# Reading a minibinder interface on a phage protein

The surface this minibinder covered was built mainly from two stretches of its target, a phage protein. One offered an arginine, an alanine, a phenylalanine and several polar side chains. The other ran from the end of a helix into a loop at the tail of the sequence.

Target sequence: MAYVDSDYYKNTYKGTFIPDAELDSKLELASDDINSLTYNRIIGAGFDNLTPFQQDKIKKAVCIQAEFNYQYGDYLDLPVDSYSAGSVNVSFGKESNGVRTPNSVVNYLSQTGLTCRIL

Starting binder, 91 residues: SDLYEQRDKVLRKMQRVVNSYFAYLMYQNGQISYNQMMKKVKSVGDKKMAKEIKKYAKPSEKNKKKMHKVYKREMTKLEKKYEKLSKKIDQ

Predicted structure:
């Protein structure tokens, strides 16, 4: 279950990077990543019970995360400590809640108020 | 600058509304006690949300619906302010 469908990605977000064959699965996986980044608060409230503003920011974050995962997903599982690969300084986003994510996703999600931890 | 600071203050108010409301939902769902909910709500520090949460604290679908309306109203006001400040920053 994804917070956006392929129509939103193509026609509203105007995404072109993810091919049709992989799009639905990447949007579903990215939606799971967004759930982790927001401490499952979207699940807890129900996406439809959030404000239109929050929904819009979440949808954009899902699209960006899906593109990030598509472009860098295979590289994020590589052993980065391999001596035969040499020293490579590659930044694959910042890890948060076990999810690698670009700063723009964090920025969109922070605008929803859903990323602040309550202790 | 001053506009960025104003927008950050609005964002922090939005975060307080969300955190207060989610403590309420945890209580309504039986995940925490009333006292645990009120401790979390007091720690968040949104006095208006704390007042409304006390008013609608008795567990019921009717009270959950009323508190949801409070949540949407308060968030919508802050979101409009956030968008107005964003437009000024982008000028």
């Amino acid at each position: 279950m994804a917070y956006v469908d392929s129509d939103y990605y193509k026609n509203t977000y105007k995404g072109t990077f993810i091919p049709d064959a992989e799009l639905d699965s990447k949007l579903e996986l990215a939606s799971d990543d967004i759930n982790s980044l927001t401490y499952n608060r979207i699940i807890g409230a129900g996406f439809d019970n959030l404000t239109p503003f929050q929904q819009d920011k979440i949808k954009k974050a899902v699209c960006i995360q899906a593109e990030f995962n598509y472009q860098y997903g295979d590289y994020l599982d590589l052993p980065v400590d391999s001596y035969s690969a040499g020293s490579v300084n590659v930044s694959f986003g910042k890890e948060s809640n076990g999810v690698r994510t670009p700063n723009s996703v964090v920025n969109y999600l922070s605008q929803t108020g859903l990323t602040c931890r309550i202790l | 600058s001053d506009l960025y600071e104003q927008r950050d203050k609005v964002l922090r108010k939005m975060q307080r509304v969300v955190n207060s409301y989610f403590a309420y939902l945890m209580y309504q769902n039986g995940q925490i006690s009333y006292n645990q909910m009120m401790k979390k709500v007091k720690s968040v520090g949104d006095k208006k949300m704390a007042k409304e949460i006390k008013k609608y604290a008795k567990p019921s679908e009717k009270n959950k619906k009323k508190m949801h309306k409070v949540y949407k109203r308060e968030m919508t006001k802050l979101e409009k302010k956030y968008e107005k400040l964003s437009k000024k920053i982008d000028q």

All structures and binding outcomes described here were computed, not measured.

In the starting model, binder helix 1 lay across target Arg41, Ala45 and the loop around Gly113, while binder helix 4 met target Asn49, Thr51 and Gln54. Both helices reached target Phe53 and Gln111. A script chose the substitutions, and each variant was compared with the parent sequence, meaning the best design up to that point.

## 1. Q15R, F22Y and D90E

Applied together, Q15R, F22Y and D90E were predicted to be detrimental to binding. In helix 1 of the parent, Gln15 had rested against target Gly113 and Cys116, and Phe22 against target Arg41, Ala45 and Leu114. Binder Asp90, in helix 4, had no steady contact.

The variant could not be placed reliably on the target. A positive charge at position 15 or a hydroxyl on the ring at 22 may have been unwelcome, but the effects could not be separated. The starting sequence stayed as the parent.

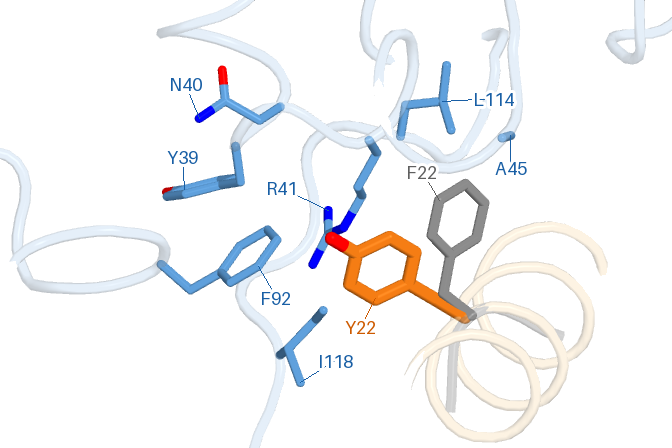
F22Y near target Arg41, Ala45 and Leu114, with the old side chain in gray, the new one in orange and target residues in blue. These views use one predicted model apiece and draw its polar contacts as dashes; the text follows the consensus of the predictions, so the two can differ.

## 2. L11K, E79I and Y82V

Our model estimated that L11K, E79I and Y82V diminished binding, so they were dropped. Binder Leu11 in helix 1 and Tyr82 in helix 4 had both leaned on target Gln111. Binder Glu79, also in helix 4, had hydrogen-bonded to target Thr51 and touched Phe53.

An isoleucine side chain cannot make that bond, valine has less reach than tyrosine, and lysine brings charge to a nonpolar position. Any of these could have mattered, and no dependable bound structure emerged to distinguish them.

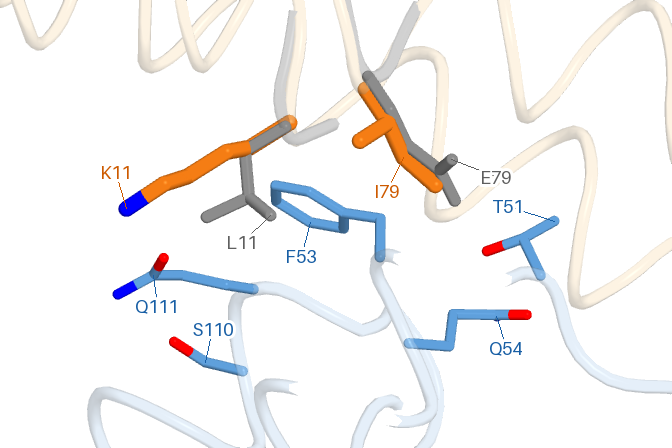
E79I and L11K, overlaid on the parent's pose, with target Thr51, Phe53 and Gln111.

## 3. Q15E

Carrying Q15E, the binder was predicted to bind far better than the parent sequence. In helix 1, Glu15 lay against target Gly113 and Cys116 just as glutamine had, so the contacts alone did not explain the gain.

The two side chains are almost the same size, but glutamate is negatively charged. One plausible reading is that it suited a target surface bearing Arg41 and Arg117, although no salt bridge was seen. Q15E was carried forward.

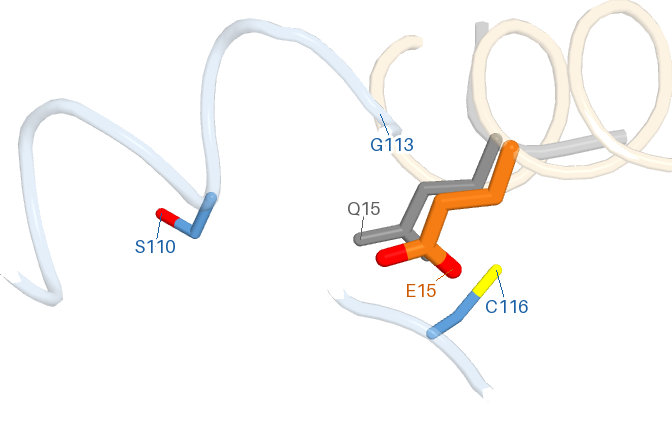
Q15E beside target Ser110, Gly113 and Cys116.

## 4. L25N

If L25N were made, the model indicated, binding would probably be severely compromised. Binder Leu25, farther along helix 1, had covered target Ala45, whereas asparagine held no lasting contact.

Alanine offers only a methyl group, a natural partner for leucine and a poor one for a polar amide. Asparagine is also less comfortable in a helix, which may have added to the cost. Leu25 stayed.

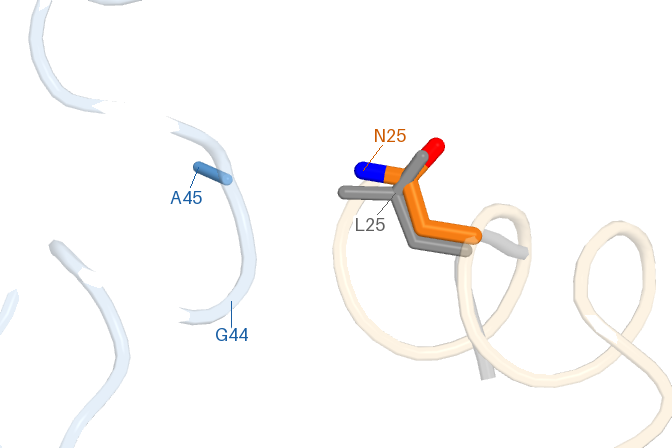
L25N opposite target Gly44 and Ala45.

## 5. H68Q, E74Q and Y82A

H68Q, E74Q and Y82A, all in helix 4, gave what was predicted to be a far poorer binder than the parent. Gln68 still touched target Asn49 but lacked histidine's hydrogen bond to its backbone. Ala82 lost tyrosine's contact with target Gln111, and binder position 74 had no steady partner in either form.

Removing the large ring at 82 was a plausible cause, but this variant did not isolate it. None of the three was kept.

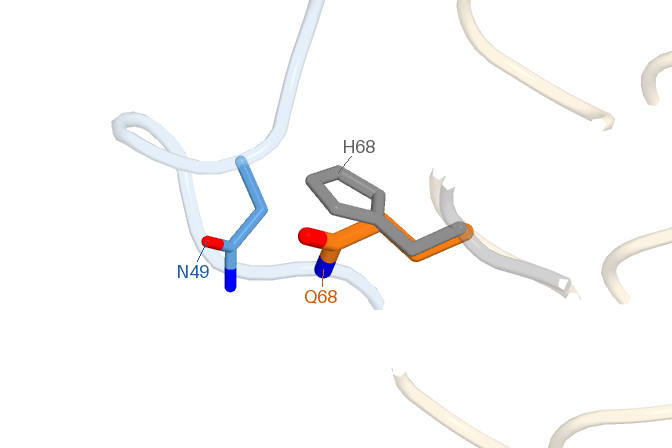
H68Q next to target Asn49.

## 6. M75S

For M75S, the computed binding verdict was unfavorable. Binder Met75, in helix 4, had brushed target Thr51, Gln54 and Thr112, while serine kept only a faint contact with Thr51.

Methionine's long, flexible side chain may have filled space between the two stretches of target that serine could not span. Even light contacts can be worth preserving, and Met75 was retained.

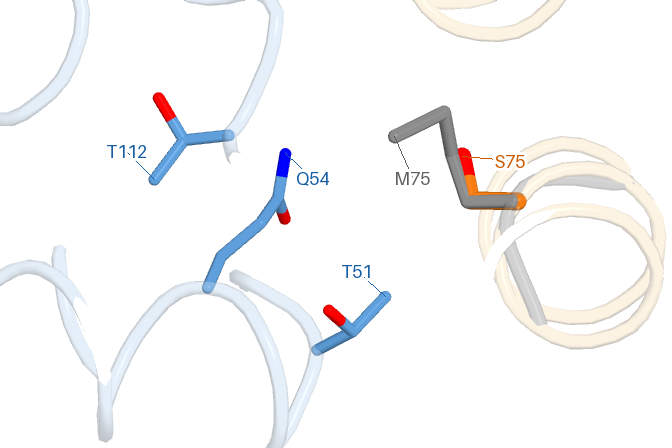
M75S with target Thr51, Gln54 and Thr112.

## 7. E15A, K72E and E83S

Applied to this binder, E15A, K72E and E83S were predicted to be highly detrimental to binding. In helix 1, Ala15 kept its contact with target Cys116 but lost Gly113. In helix 4, Lys72 had grazed target Asn49, Leu50 and Thr51, and Glu72 grazed only the last. Ser83 hardly reached target Phe53, against which Glu83 had rested.

Contacts thinned at all three positions, and the charge at 15 disappeared, so the loss may have had several sources. The parent was unchanged.

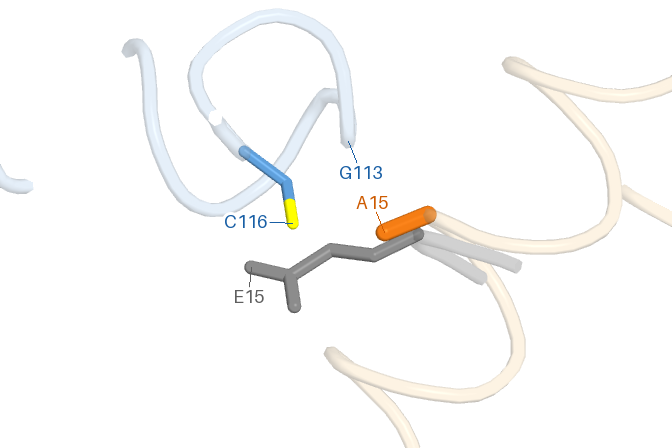
E15A beside target Gly113 and Cys116.

## 8. E79D

Our model estimated that E79D weakened binding. In helix 4, Asp79 kept the hydrogen bond to target Thr51 and the contact with Phe53, but no longer packed against Thr51. Binder Tyr82 picked up a contact with target Phe53.

Aspartate has glutamate's charge and one less methylene group, which suggested that length mattered here: a shorter side chain can keep a hydrogen bond yet fit less snugly. Glu79 stayed.

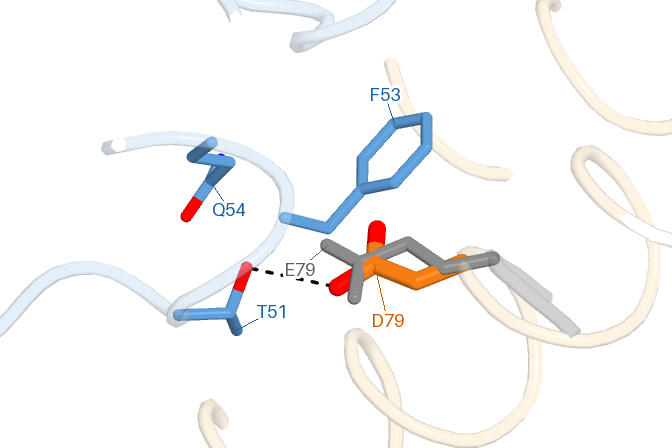
E79D with target Thr51, Phe53 and Gln54.

## 9. P59K

Carrying P59K, the binder was expected to bind much like the parent sequence. Position 59 sat in a binder loop, where neither proline nor lysine engaged the target steadily, probably explaining the tolerance.

Elsewhere, binder Phe22 gained a contact with target Gly44, and binder Asn19 lost a hydrogen bond that the parent made to target Arg41. These shifts had no clear net effect, and P59K was not adopted.

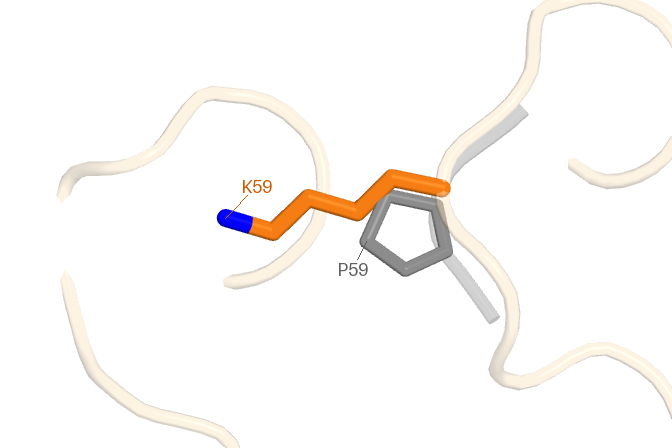
P59K, with no target residue close enough to be drawn.

## 10. E15F, F22V and T76K

If E15F, F22V and T76K were made, binding would be expected to suffer badly. The model found no convincing arrangement of the complex, leaving only the old contacts to interpret.

In helix 1, a bulky neutral ring replaced the glutamate beside target Gly113 and Cys116, and a small valine replaced the ring spanning target Arg41, Ala45 and Leu114. Binder Thr76, in helix 4, had only skimmed target Thr51. The helix 1 changes seemed the likelier causes, though neither was tested alone. All three were discarded.

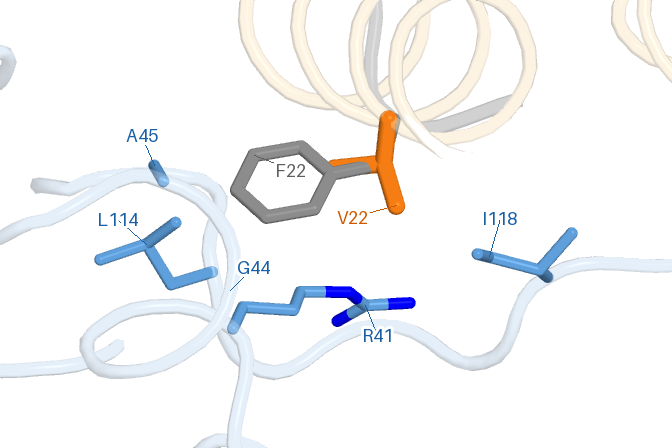
F22V, overlaid on the parent's pose, near target Arg41, Ala45 and Leu114.

## 11. L25P

L25P made for a far poorer predicted binder than the parent. Leucine had sat against target Ala45, and the proline variant had no trustworthy bound position.

Proline lacks the backbone NH that helical hydrogen bonding needs, so it may have distorted helix 1 as well as removing leucine's reach. Together with L25N, this pointed to a preference for a nonpolar, helix-friendly residue. Leu25 was kept again.

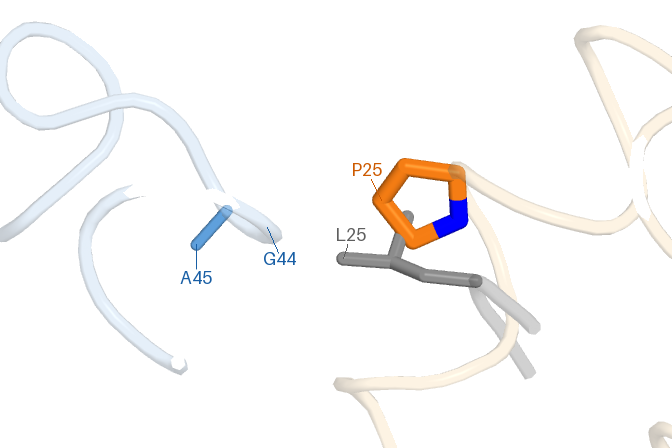
L25P opposite target Gly44 and Ala45.

## 12. F22L, E79N and E83L

For F22L, E79N and E83L, the computed verdict on binding was strongly unfavorable. With no reliable model of the complex, the new contacts were unknown.

Leucine kept binder position 22 nonpolar but removed the flat ring that had met target Arg41, Ala45 and Leu114. In helix 4, both glutamates touching target Phe53 were replaced, including the one bonded to target Thr51. Shortening position 79 echoed E79D, but its share of the loss was uncertain. The parent stood.

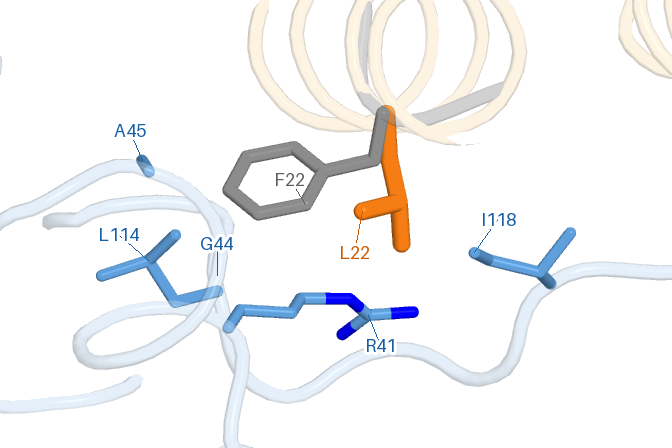
F22L, overlaid on the parent's pose, with target Arg41, Ala45 and Leu114.

## 13. M14I

Applied to this binder, M14I was predicted to be beneficial for binding. In helix 1 of the parent, Met14 made only glancing contact with target Phe53 and Gln111. Ile14 lightly touched target Gln111, Thr112 and Gly113 instead.

The clearer change was in helix 4, where binder Met75 now settled against target Thr51 and Gln54. The compact, branched isoleucine may have helped indirectly by letting that methionine seat better. M14I joined Q15E in the parent sequence.

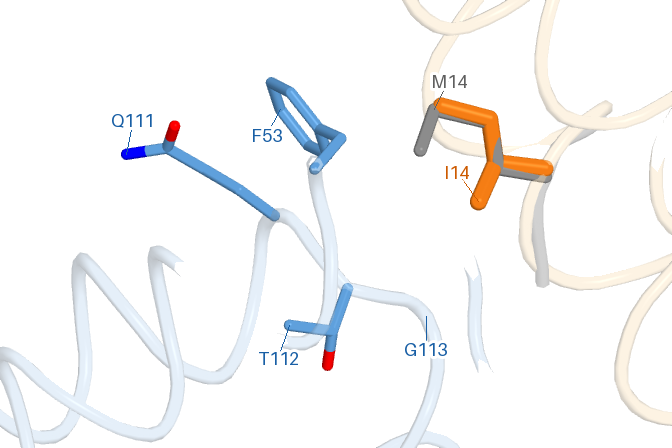
M14I among target Phe53, Gln111, Thr112 and Gly113.

## 14. F22Q, H68D and E83M

Our model estimated that F22Q, H68D and E83M left binding about the same. In helix 1, Gln22 gave up target Ala45 and Leu114 but stayed against Arg41 and hydrogen-bonded to its backbone. In helix 4, Asp68 lost the hydrogen bond and most of the contact with target Asn49, while binder Lys72 closed in on that residue. Met83 touched target Phe53 as glutamate had.

Gains and losses may have cancelled. In this combination at least, an aromatic ring at 22 was dispensable. The variant was not carried forward.

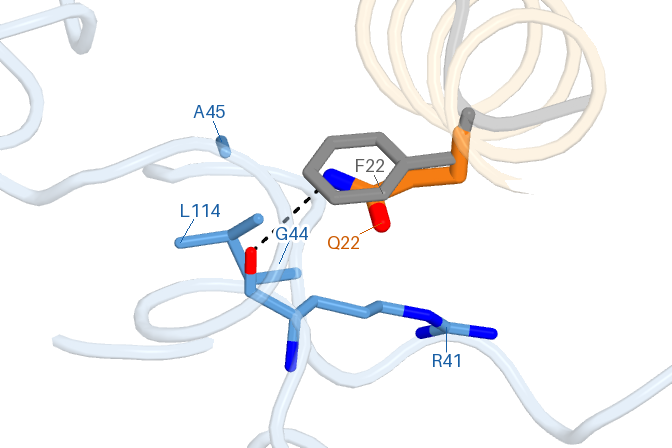
F22Q with target Arg41, Gly44, Ala45 and Leu114.

## 15. S43R

Carrying S43R, the binder was predicted to bind about as well as the parent sequence. From binder helix 2, serine and arginine alike made only slight contact with target Leu119.

A much longer, charged side chain found no new partner, as might be expected at the rim of an interface, where it can point into solvent. Ser43 remained.

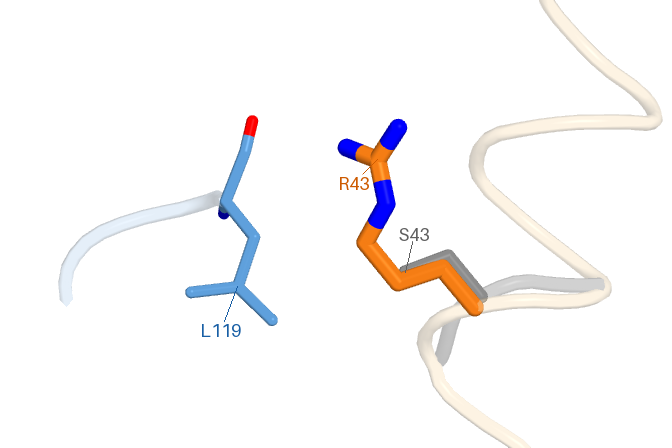
S43R near target Leu119.

## 16. D2T, K9L and H68L

If D2T, K9L and H68L were made, the model suggested, binding would probably improve. Binder positions 2, in a loop, and 9, in helix 1, had no steady target contact before or after. In helix 4, Leu68 stayed against target Asn49 without histidine's hydrogen bond, and binder Lys72 now packed there too.

That hydrogen bond was evidently not essential. Closer packing around Asn49 could explain the gain, but so could effects of the other two substitutions on the binder's fold. All three were kept.

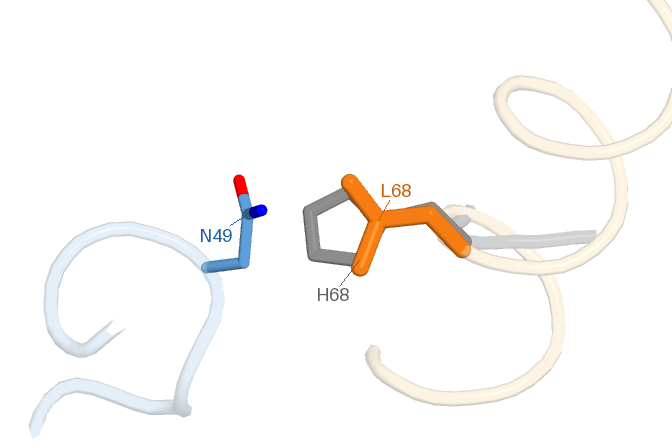
H68L next to target Asn49.

## The best design and what the target wants

Variant 16 was the best overall. It carried D2T, K9L, M14I, Q15E and H68L, had a confidently modelled interface, and was predicted to bind far better than the starting design.

Final sequence: STLYEQRDLVLRKIERVVNSYFAYLMYQNGQISYNQMMKKVKSVGDKKMAKEIKKYAKPSEKNKKKMLKVYKREMTKLEKKYEKLSKKIDQ

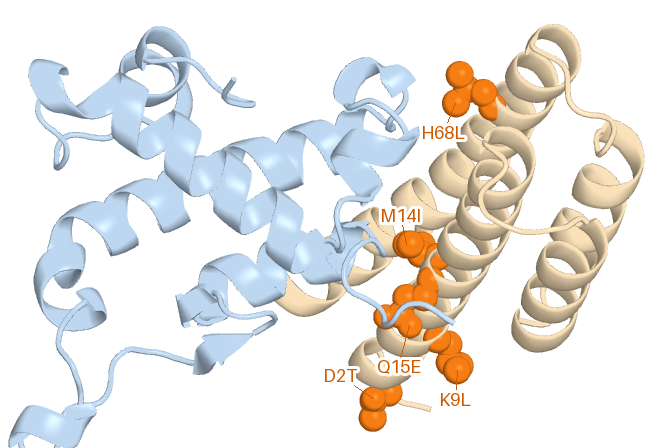
The final complex, with the target in pale blue, the binder in pale orange and side chains that differ from the start as orange spheres.

On binder helix 1, the predictions favored glutamate at 15, beside target Cys116, and leucine at 25, over target Ala45. Isoleucine was preferred to methionine at 14. Binder Phe22 spanned target Arg41, Ala45 and Leu114, although a hydrogen-bonding glutamine was tolerated in one combination. Binder Leu11 and Val18 added nonpolar contacts and Asn19 bonded to target Arg41, while binder Lys40 and Val44 held target Leu119, but none of these five was tested alone.

On helix 4, the predictions favored reach: methionine at 75 against target Thr51 and Gln54, and glutamate at 79 to bond with Thr51 while packing against it and Phe53. The final model also paired binder Tyr71 with target Gln54, Tyr82 with target Gln111 and Glu83 with target Phe53. At target Asn49, packing from binder Leu68 and Lys72 appeared sufficient without a hydrogen bond.

The predictions argued most directly against asparagine or proline at binder position 25 and against shorter side chains at 75 and 79. Changing several interface residues at once usually fared poorly too, including every combination that removed Glu15 or shrank Tyr82.